Side-chain requirements of a nanobody against a hydrogenase expression/formation protein

The target is a hydrogenase expression/formation protein from Pseudomonadota, or possibly one domain of it. The site comprises several helical segments and neighbouring loops, and the binder is a 121-residue nanobody. All structures and effects come from computational prediction, and none has been tested experimentally.

Target sequence: MNADTPSPSLRRLLQMPGIAALGQDDVEGFTAHGLTALFFTGNPTRYPEIDDLAVVLPELLKEFPDKFRVGVIDPDVERKLAVRFKVSVRPTLLFLRDGAVVLSLPRMRDWAVYIEEINKILSPERAA

Starting nanobody: QVQLVESGGGLVQAGGSLRLSCAASGRTSDIAMYGWFRQAPGKEREFVAVVFLSSGYLDYAHSVKGRFTISRDNAKNTVYLQMNSLKPEDTAVYYCAVIAVDRNAREEKYWGQGTQVTVSS

Here is the predicted structure of the unmutated complex.
Amino acid sequence: MNADTPSPSLRRLLQMPGIAALGQDDVEGFTAHGLTALFFTGNPTRYPEIDDLAVVLPELLKEFPDKFRVGVIDPDVERKLAVRFKVSVRPTLLFLRDGAVVLSLPRMRDWAVYIEEINKILSPERAA
Amino acid sequence: QVQLVESGGGLVQAGGSLRLSCAASGRTSDIAMYGWFRQAPGKEREFVAVVFLSSGYLDYAHSVKGRFTISRDNAKNTVYLQMNSLKPEDTAVYYCAVIAVDRNAREEKYWGQGTQVTVSS
Repeated sequence: MNADTPSPSLRRLLQMPGIAALGQDDVEGFTAHGLTALFFTGNPTRYPEIDDLAVVLPELLKEFPDKFRVGVIDPDVERKLAVRFKVSVRPTLLFLRDGAVVLSLPRMRDWAVYIEEINKILSPERAA
Repeated sequence: QVQLVESGGGLVQAGGSLRLSCAASGRTSDIAMYGWFRQAPGKEREFVAVVFLSSGYLDYAHSVKGRFTISRDNAKNTVYLQMNSLKPEDTAVYYCAVIAVDRNAREEKYWGQGTQVTVSS
């Protein structure tokens, strides 16, 4: 039995250069260095905000060029990883620095919230 | 492949109201987002309001919250911006924009030609 076909917005996101599709054992290596964002998706039919965030993410990357990388969690492993990272809401954008969680953004958020929160984790004064 | 036509701009007194319309035509089934942006003379284009079509999520620039309302008519492929309590600082060319994602997963941004809004003191 096949999982649902990814929406056009998710397919567009997954085809972008610099967006990684993360499978069973990819997350530790992907998140080990630098600032990374994990995109927890679930089923877009059940959670329509997933497709909205898929439209927003490329624009966020343009706003923060070379500041973070994005990995989209493969549906096959999404539930296991969500338990591991204590992610209960979809969509969730989870930021890690050098493998440690530094920011969790559940649900679709206003643009200004994404900008403000990402700036906070990029600021040297905000390390505490 | 998407054409956008704005209308409804004009000259209005401070405190007044205007309603902008943006009609989309062409391959409208691919539209994922409608937005309104504005550009005042000598300034960069700035975000005003957006609606995302998958969930209906709405977002507004802080400067217009409570005064402007974005809405849409799905049957007509038209988005509206109701602008109330207008201020001289709202004077700008207002642009309609769309993000469309086609079946080949290409993302295209389309812009209208803009409509002038002038708010006098």

Residues are numbered sequentially along each chain, not by an antibody convention. Every substitution is in the binder, and the starting design is the first lead.

1. D102E and E107P alter CDR3, where Asp102 has no persistent contact and Glu107 lies against target Arg12, near the like-charged target Glu59. The variant is predicted to bind far more weakly and has no reliable pose. Proline may distort the loop, although its effect cannot be separated from that of Glu102.

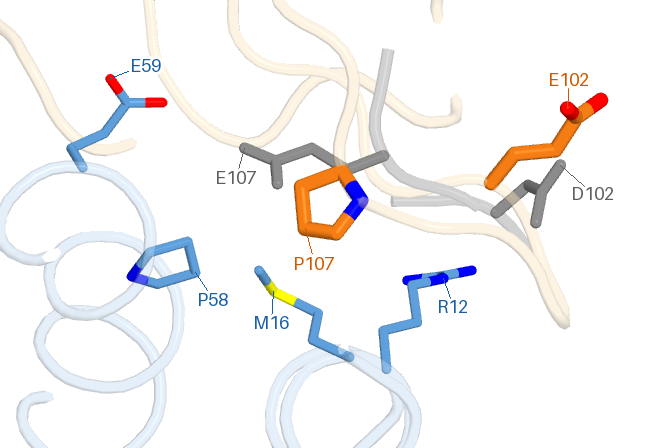
E107P and D102E near target Arg12 and Glu59, with old side chains gray, new ones orange and target residues blue. Each close-up shows one of several predicted models, with close polar atoms joined by dashes; some don't hold up in repeat predictions, and the text doesn't count them.

2. F52H and L58Y fall in CDR2. Phe52 packs against target Asp52, Val55, Val56 and Met108, while Leu58 grazes target Asp110. The modelled interaction gets much weaker, leaving the binding mode undefined. Polar histidine is probably a poor match for this largely hydrophobic patch.

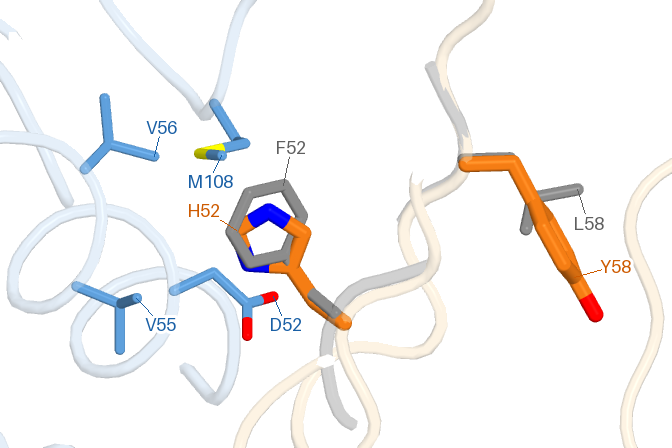
F52H and L58Y overlaid on the earlier pose, with target Asp52, Val55, Val56 and Met108.

3. S55D and G56Y follow in the same loop. Ser55 rests on target Pro48 and Glu49 and hydrogen-bonds to target Asp52 through backbone and side chain; Gly56 only brushes that aspartate. The pair is predicted to destabilize the complex severely, and no dependable pose emerges. Aspartate would face two acidic residues, and tyrosine may strain the turn.

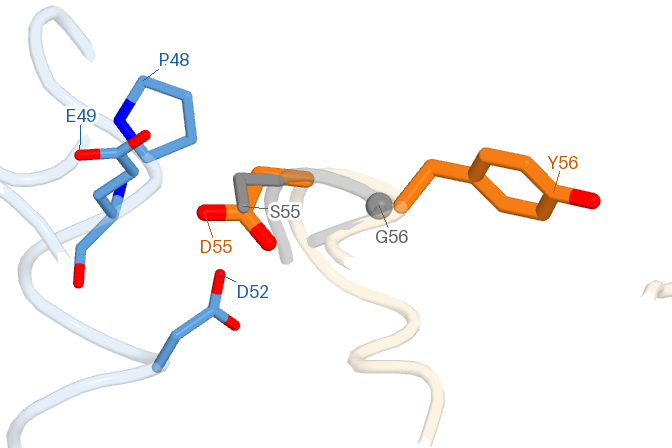
S55D and G56Y overlaid on the earlier pose, with target Pro48, Glu49 and Asp52.

4. S54H and R106Q replace a CDR2 serine that hydrogen-bonds to the target's Pro48 backbone and Asp52, and a CDR3 arginine that skims target Arg12. By the score, the variant is far inferior. Its placement is uncertain, plausibly because histidine is too large for so close an approach.

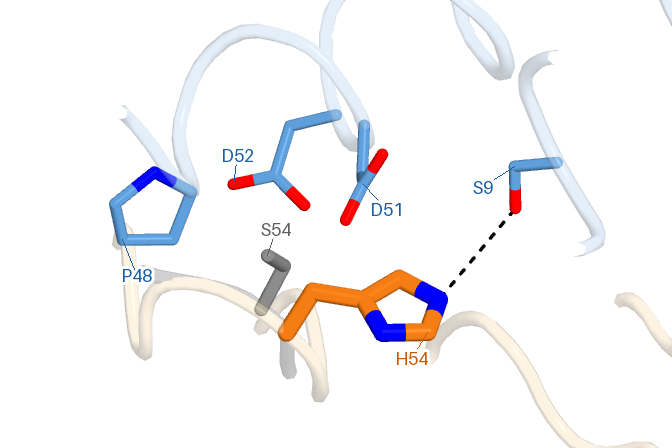
S54H beside target Pro48, Asp51 and Asp52.

5. N104S and A105G shorten adjacent CDR3 side chains. Asn104 scarcely reaches target Gln15, whereas Ala105 packs against target Arg12 and hydrogen-bonds to it through its backbone. A much weaker binder is expected, with no settled orientation. Glycine may make the loop too flexible.

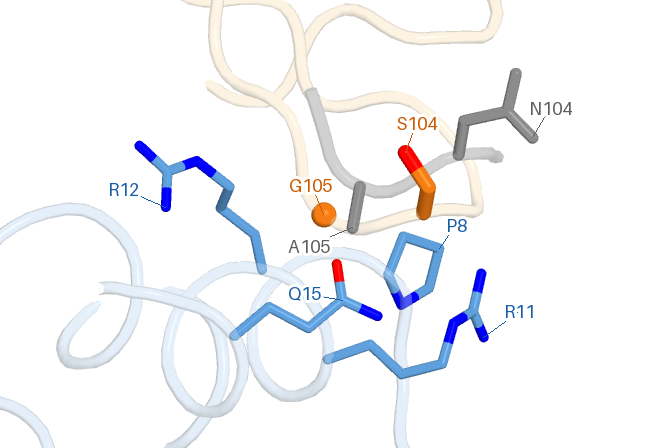
A105G and N104S overlaid on the earlier pose, with target Arg11, Arg12 and Gln15.

6. F52L and L53F exchange the side chains of Phe52, on the target's hydrophobic patch, and Leu53, at the edge of target Asp52. Predicted binding is far weaker, and the model cannot place the nanobody reliably. Together with trial 2, this suggests that position 52 needs a broad, nonpolar ring, although neither trial changes it alone.

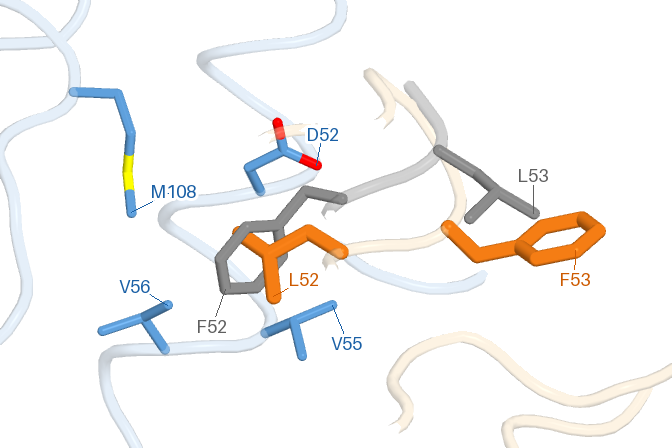
F52L and L53F near target Asp52, Val55, Val56 and Met108.

7. Y57F in CDR2 accompanies R103N in CDR3. Tyr57 lies on target Met108 and Arg109 and hydrogen-bonds to the backbone and side chain of target Asp110; Arg103 grazes target Arg11. The modelled interaction gets much weaker, without a credible pose. Loss of the tyrosine hydroxyl is the likeliest cause.

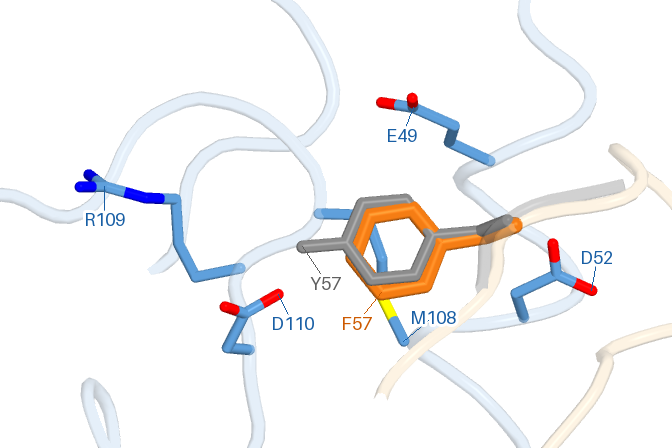
Y57F beside target Met108, Arg109 and Asp110.

8. S54A, V101I and R106S affect both loops. Ser54 bonds to target Pro48 and Asp52, Val101 packs on target Pro8 and Arg12, and Arg106 is peripheral. This variant is superior by the score and becomes the current lead. Ala54 packs against Pro48 in place of the hydrogen bond and keeps its backbone bond to Asp52. Ile101 meets target Pro8 and Ser9, and Ser106 makes no lasting contact. Better nonpolar packing may be responsible, but no single substitution can be credited.

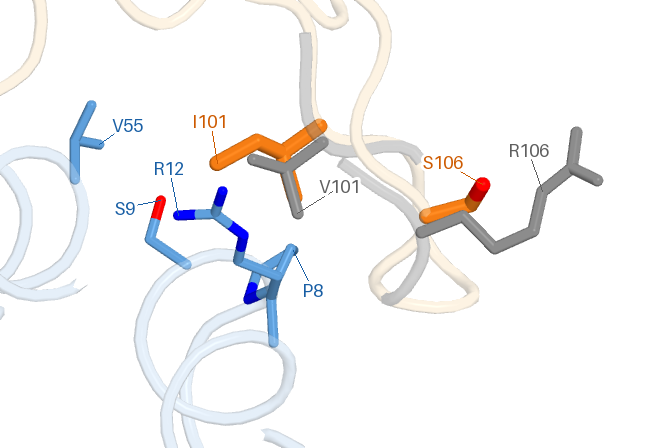
V101I and R106S near target Pro8, Ser9 and Arg12.

9. A54R and S55V change the binder residues that sit on target Pro48 and hydrogen-bond to target Asp52. Relative to the current lead, the variant is predicted to bind far more weakly, in no well-defined position. Arginine probably lacks room despite the nearby acids, and valine cannot supply serine's side-chain hydrogen bond.

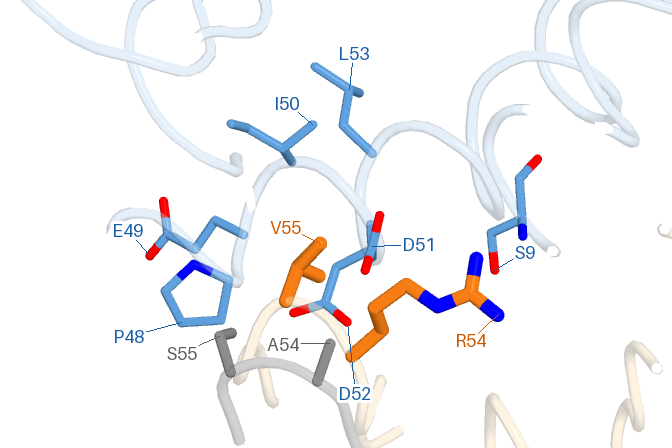
S55V and A54R overlaid on the earlier pose, with target Pro48, Glu49 and Asp52.

10. I99Y and A105E enlarge two CDR3 residues: Ile99 touches target Val55, and Ala105 now packs on target Arg11 and Arg12. A large destabilization of the complex is predicted, and the pose is unresolved. Glutamate might be expected to suit the arginines, so crowding at either position is a possible explanation.

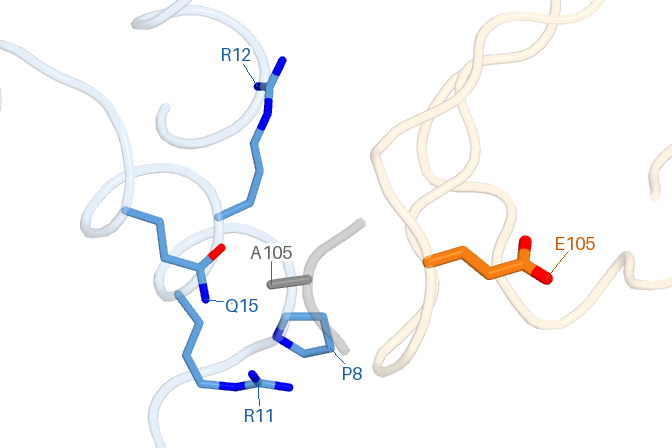
A105E overlaid on the earlier pose, with target Arg11 and Arg12.

11. A100S and E108D alter CDR3 residues that have no consistent target contact. The modelled interaction gets stronger, and the variant takes over as the current lead. Asp108 forms a salt bridge with target Arg12, which Ser100 lightly touches. Ile99 gains packing on target Glu59, and Ile101 on Arg12. Ala105 loses its packing on both target arginines, while Arg103 gives up a backbone hydrogen bond to target Arg11 and lies near its like charge. The shorter acid may position its carboxylate better, though Ser100 could also help reshape the loop.

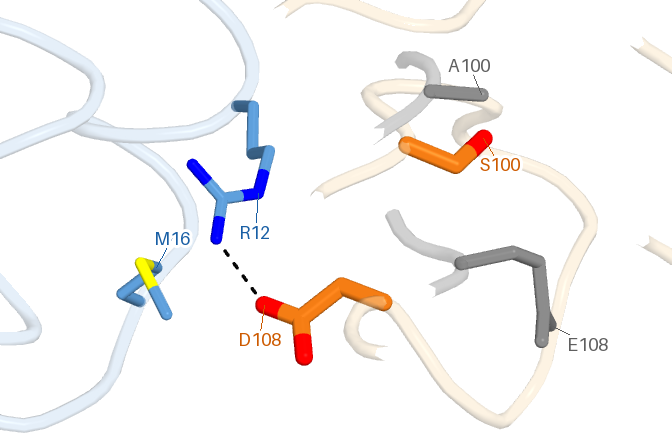
E108D and A100S near target Arg12 and Met16.

12. A54H, S55H and Y57M replace the CDR2 residues that hydrogen-bond to target Asp52 and Asp110 and cover target Pro48 and Met108. The result is expected to be a much weaker binder and cannot be placed with confidence. The histidines probably crowd the turn, and methionine lacks tyrosine's ring and hydroxyl.

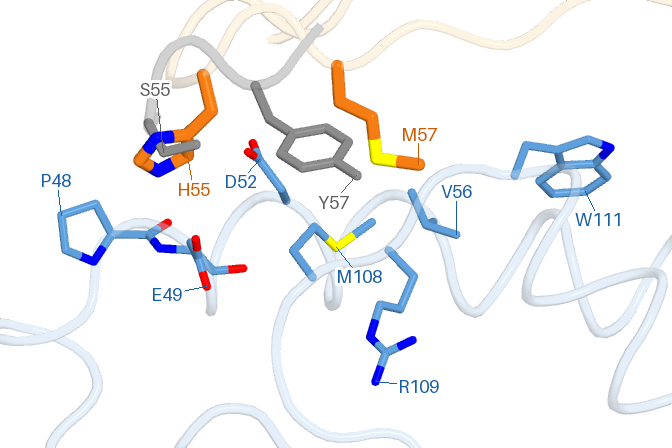
S55H and Y57M among target Pro48, Asp52, Met108 and Arg109.

13. A54V and D108M exchange the alanine on target Pro48 and the aspartate paired with target Arg12. The variant is markedly inferior by the score, with no trustworthy pose. Methionine cannot form the salt bridge, but earlier leads held a pose without it, so branched valine may also fit poorly.

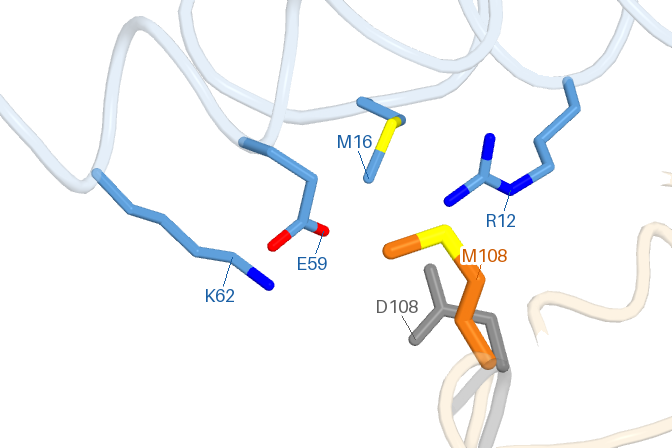
D108M overlaid on the earlier pose, with target Arg12 and Met16.

14. L53R and D59N lie in CDR2. Leu53 grazes target Asp52; Asp59 packs against the like-charged target Asp110 and hydrogen-bonds to the backbone of target Trp111. Together they are predicted to destabilize the complex greatly. Asn59 still touches Asp110 but loses the Trp111 bond, Arg53 finds no stable partner, and Ala54 and Ser55 lose their backbone bonds to Asp52. These losses seem to outweigh any relief of repulsion.

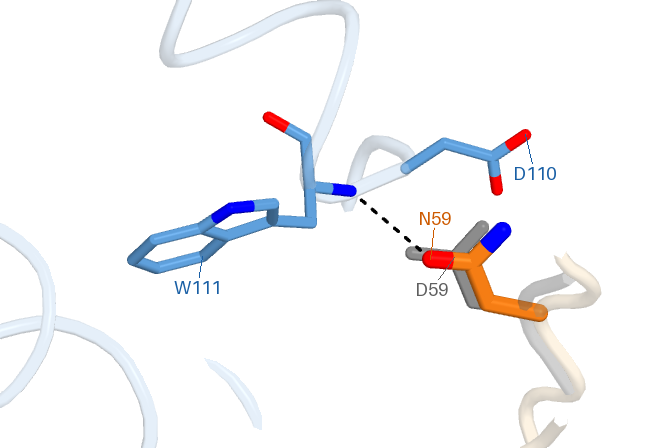
D59N beside target Asp110 and Trp111.

15. G56N, D59E and D108K change the glycine beside target Asp52, the aspartate bonded to target Trp111, and the partner of target Arg12. Much weaker binding is predicted. Asn56 remains marginal, and Glu59 keeps the aspartate's contacts while adding packing on Trp111. Lys108 loses the salt bridge and Ile99 leaves target Val55 and Glu59, although Arg103 and Ala105 regain their earlier contacts. Charge reversal near Arg12 may displace CDR3, but the substitutions are not tested separately.

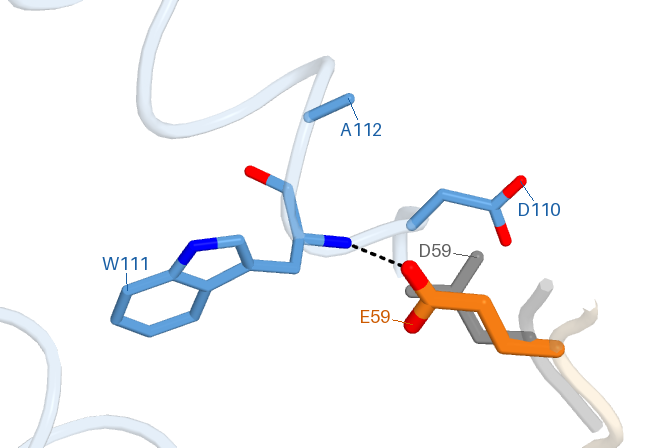
D59E beside target Asp110 and Trp111.

The best design is that of trial 11, carrying S54A, A100S, V101I, R106S and E108D. It is far superior to the starting nanobody by the score, and its interface is confidently predicted.

Final sequence: QVQLVESGGGLVQAGGSLRLSCAASGRTSDIAMYGWFRQAPGKEREFVAVVFLASGYLDYAHSVKGRFTISRDNAKNTVYLQMNSLKPEDTAVYYCAVISIDRNASEDKYWGQGTQVTVSS

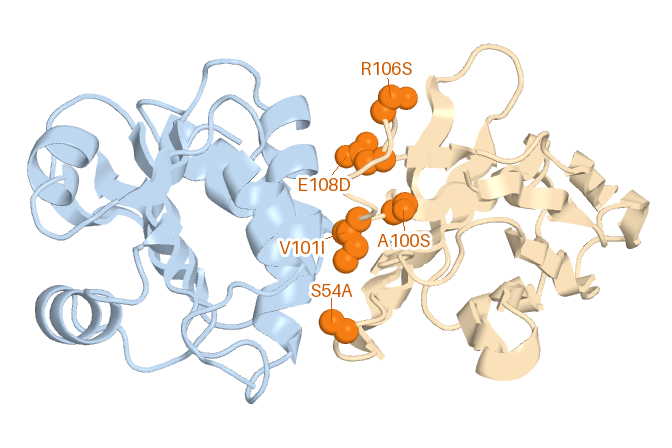
The final complex, with the target pale blue, the binder pale orange and the substituted side chains as orange spheres.

The predictions favor a largely conserved CDR2: Phe52 on the target's Val55, Val56 and Met108, small residues at 54 and 55 against target Pro48 and Asp52, Tyr57 bonded to target Asp110, and an acid at 59 accepting a hydrogen bond from the target's Trp111 backbone. Framework Lys65 adds a salt bridge to Asp110. In CDR3 they favor aliphatic packing by Ile99 on target Val55 and Ile101 on target Pro8 and Arg12, with Asp108 paired to Arg12 and Lys109 to target Glu59. Because substitutions are always combined, the cautions are inferences: avoid bulk at binder positions 54, 55 and 99, an acid at 55, loss of Phe52 or the Tyr57 hydroxyl, a positive charge at 108, and glycine at 105 or proline at 107.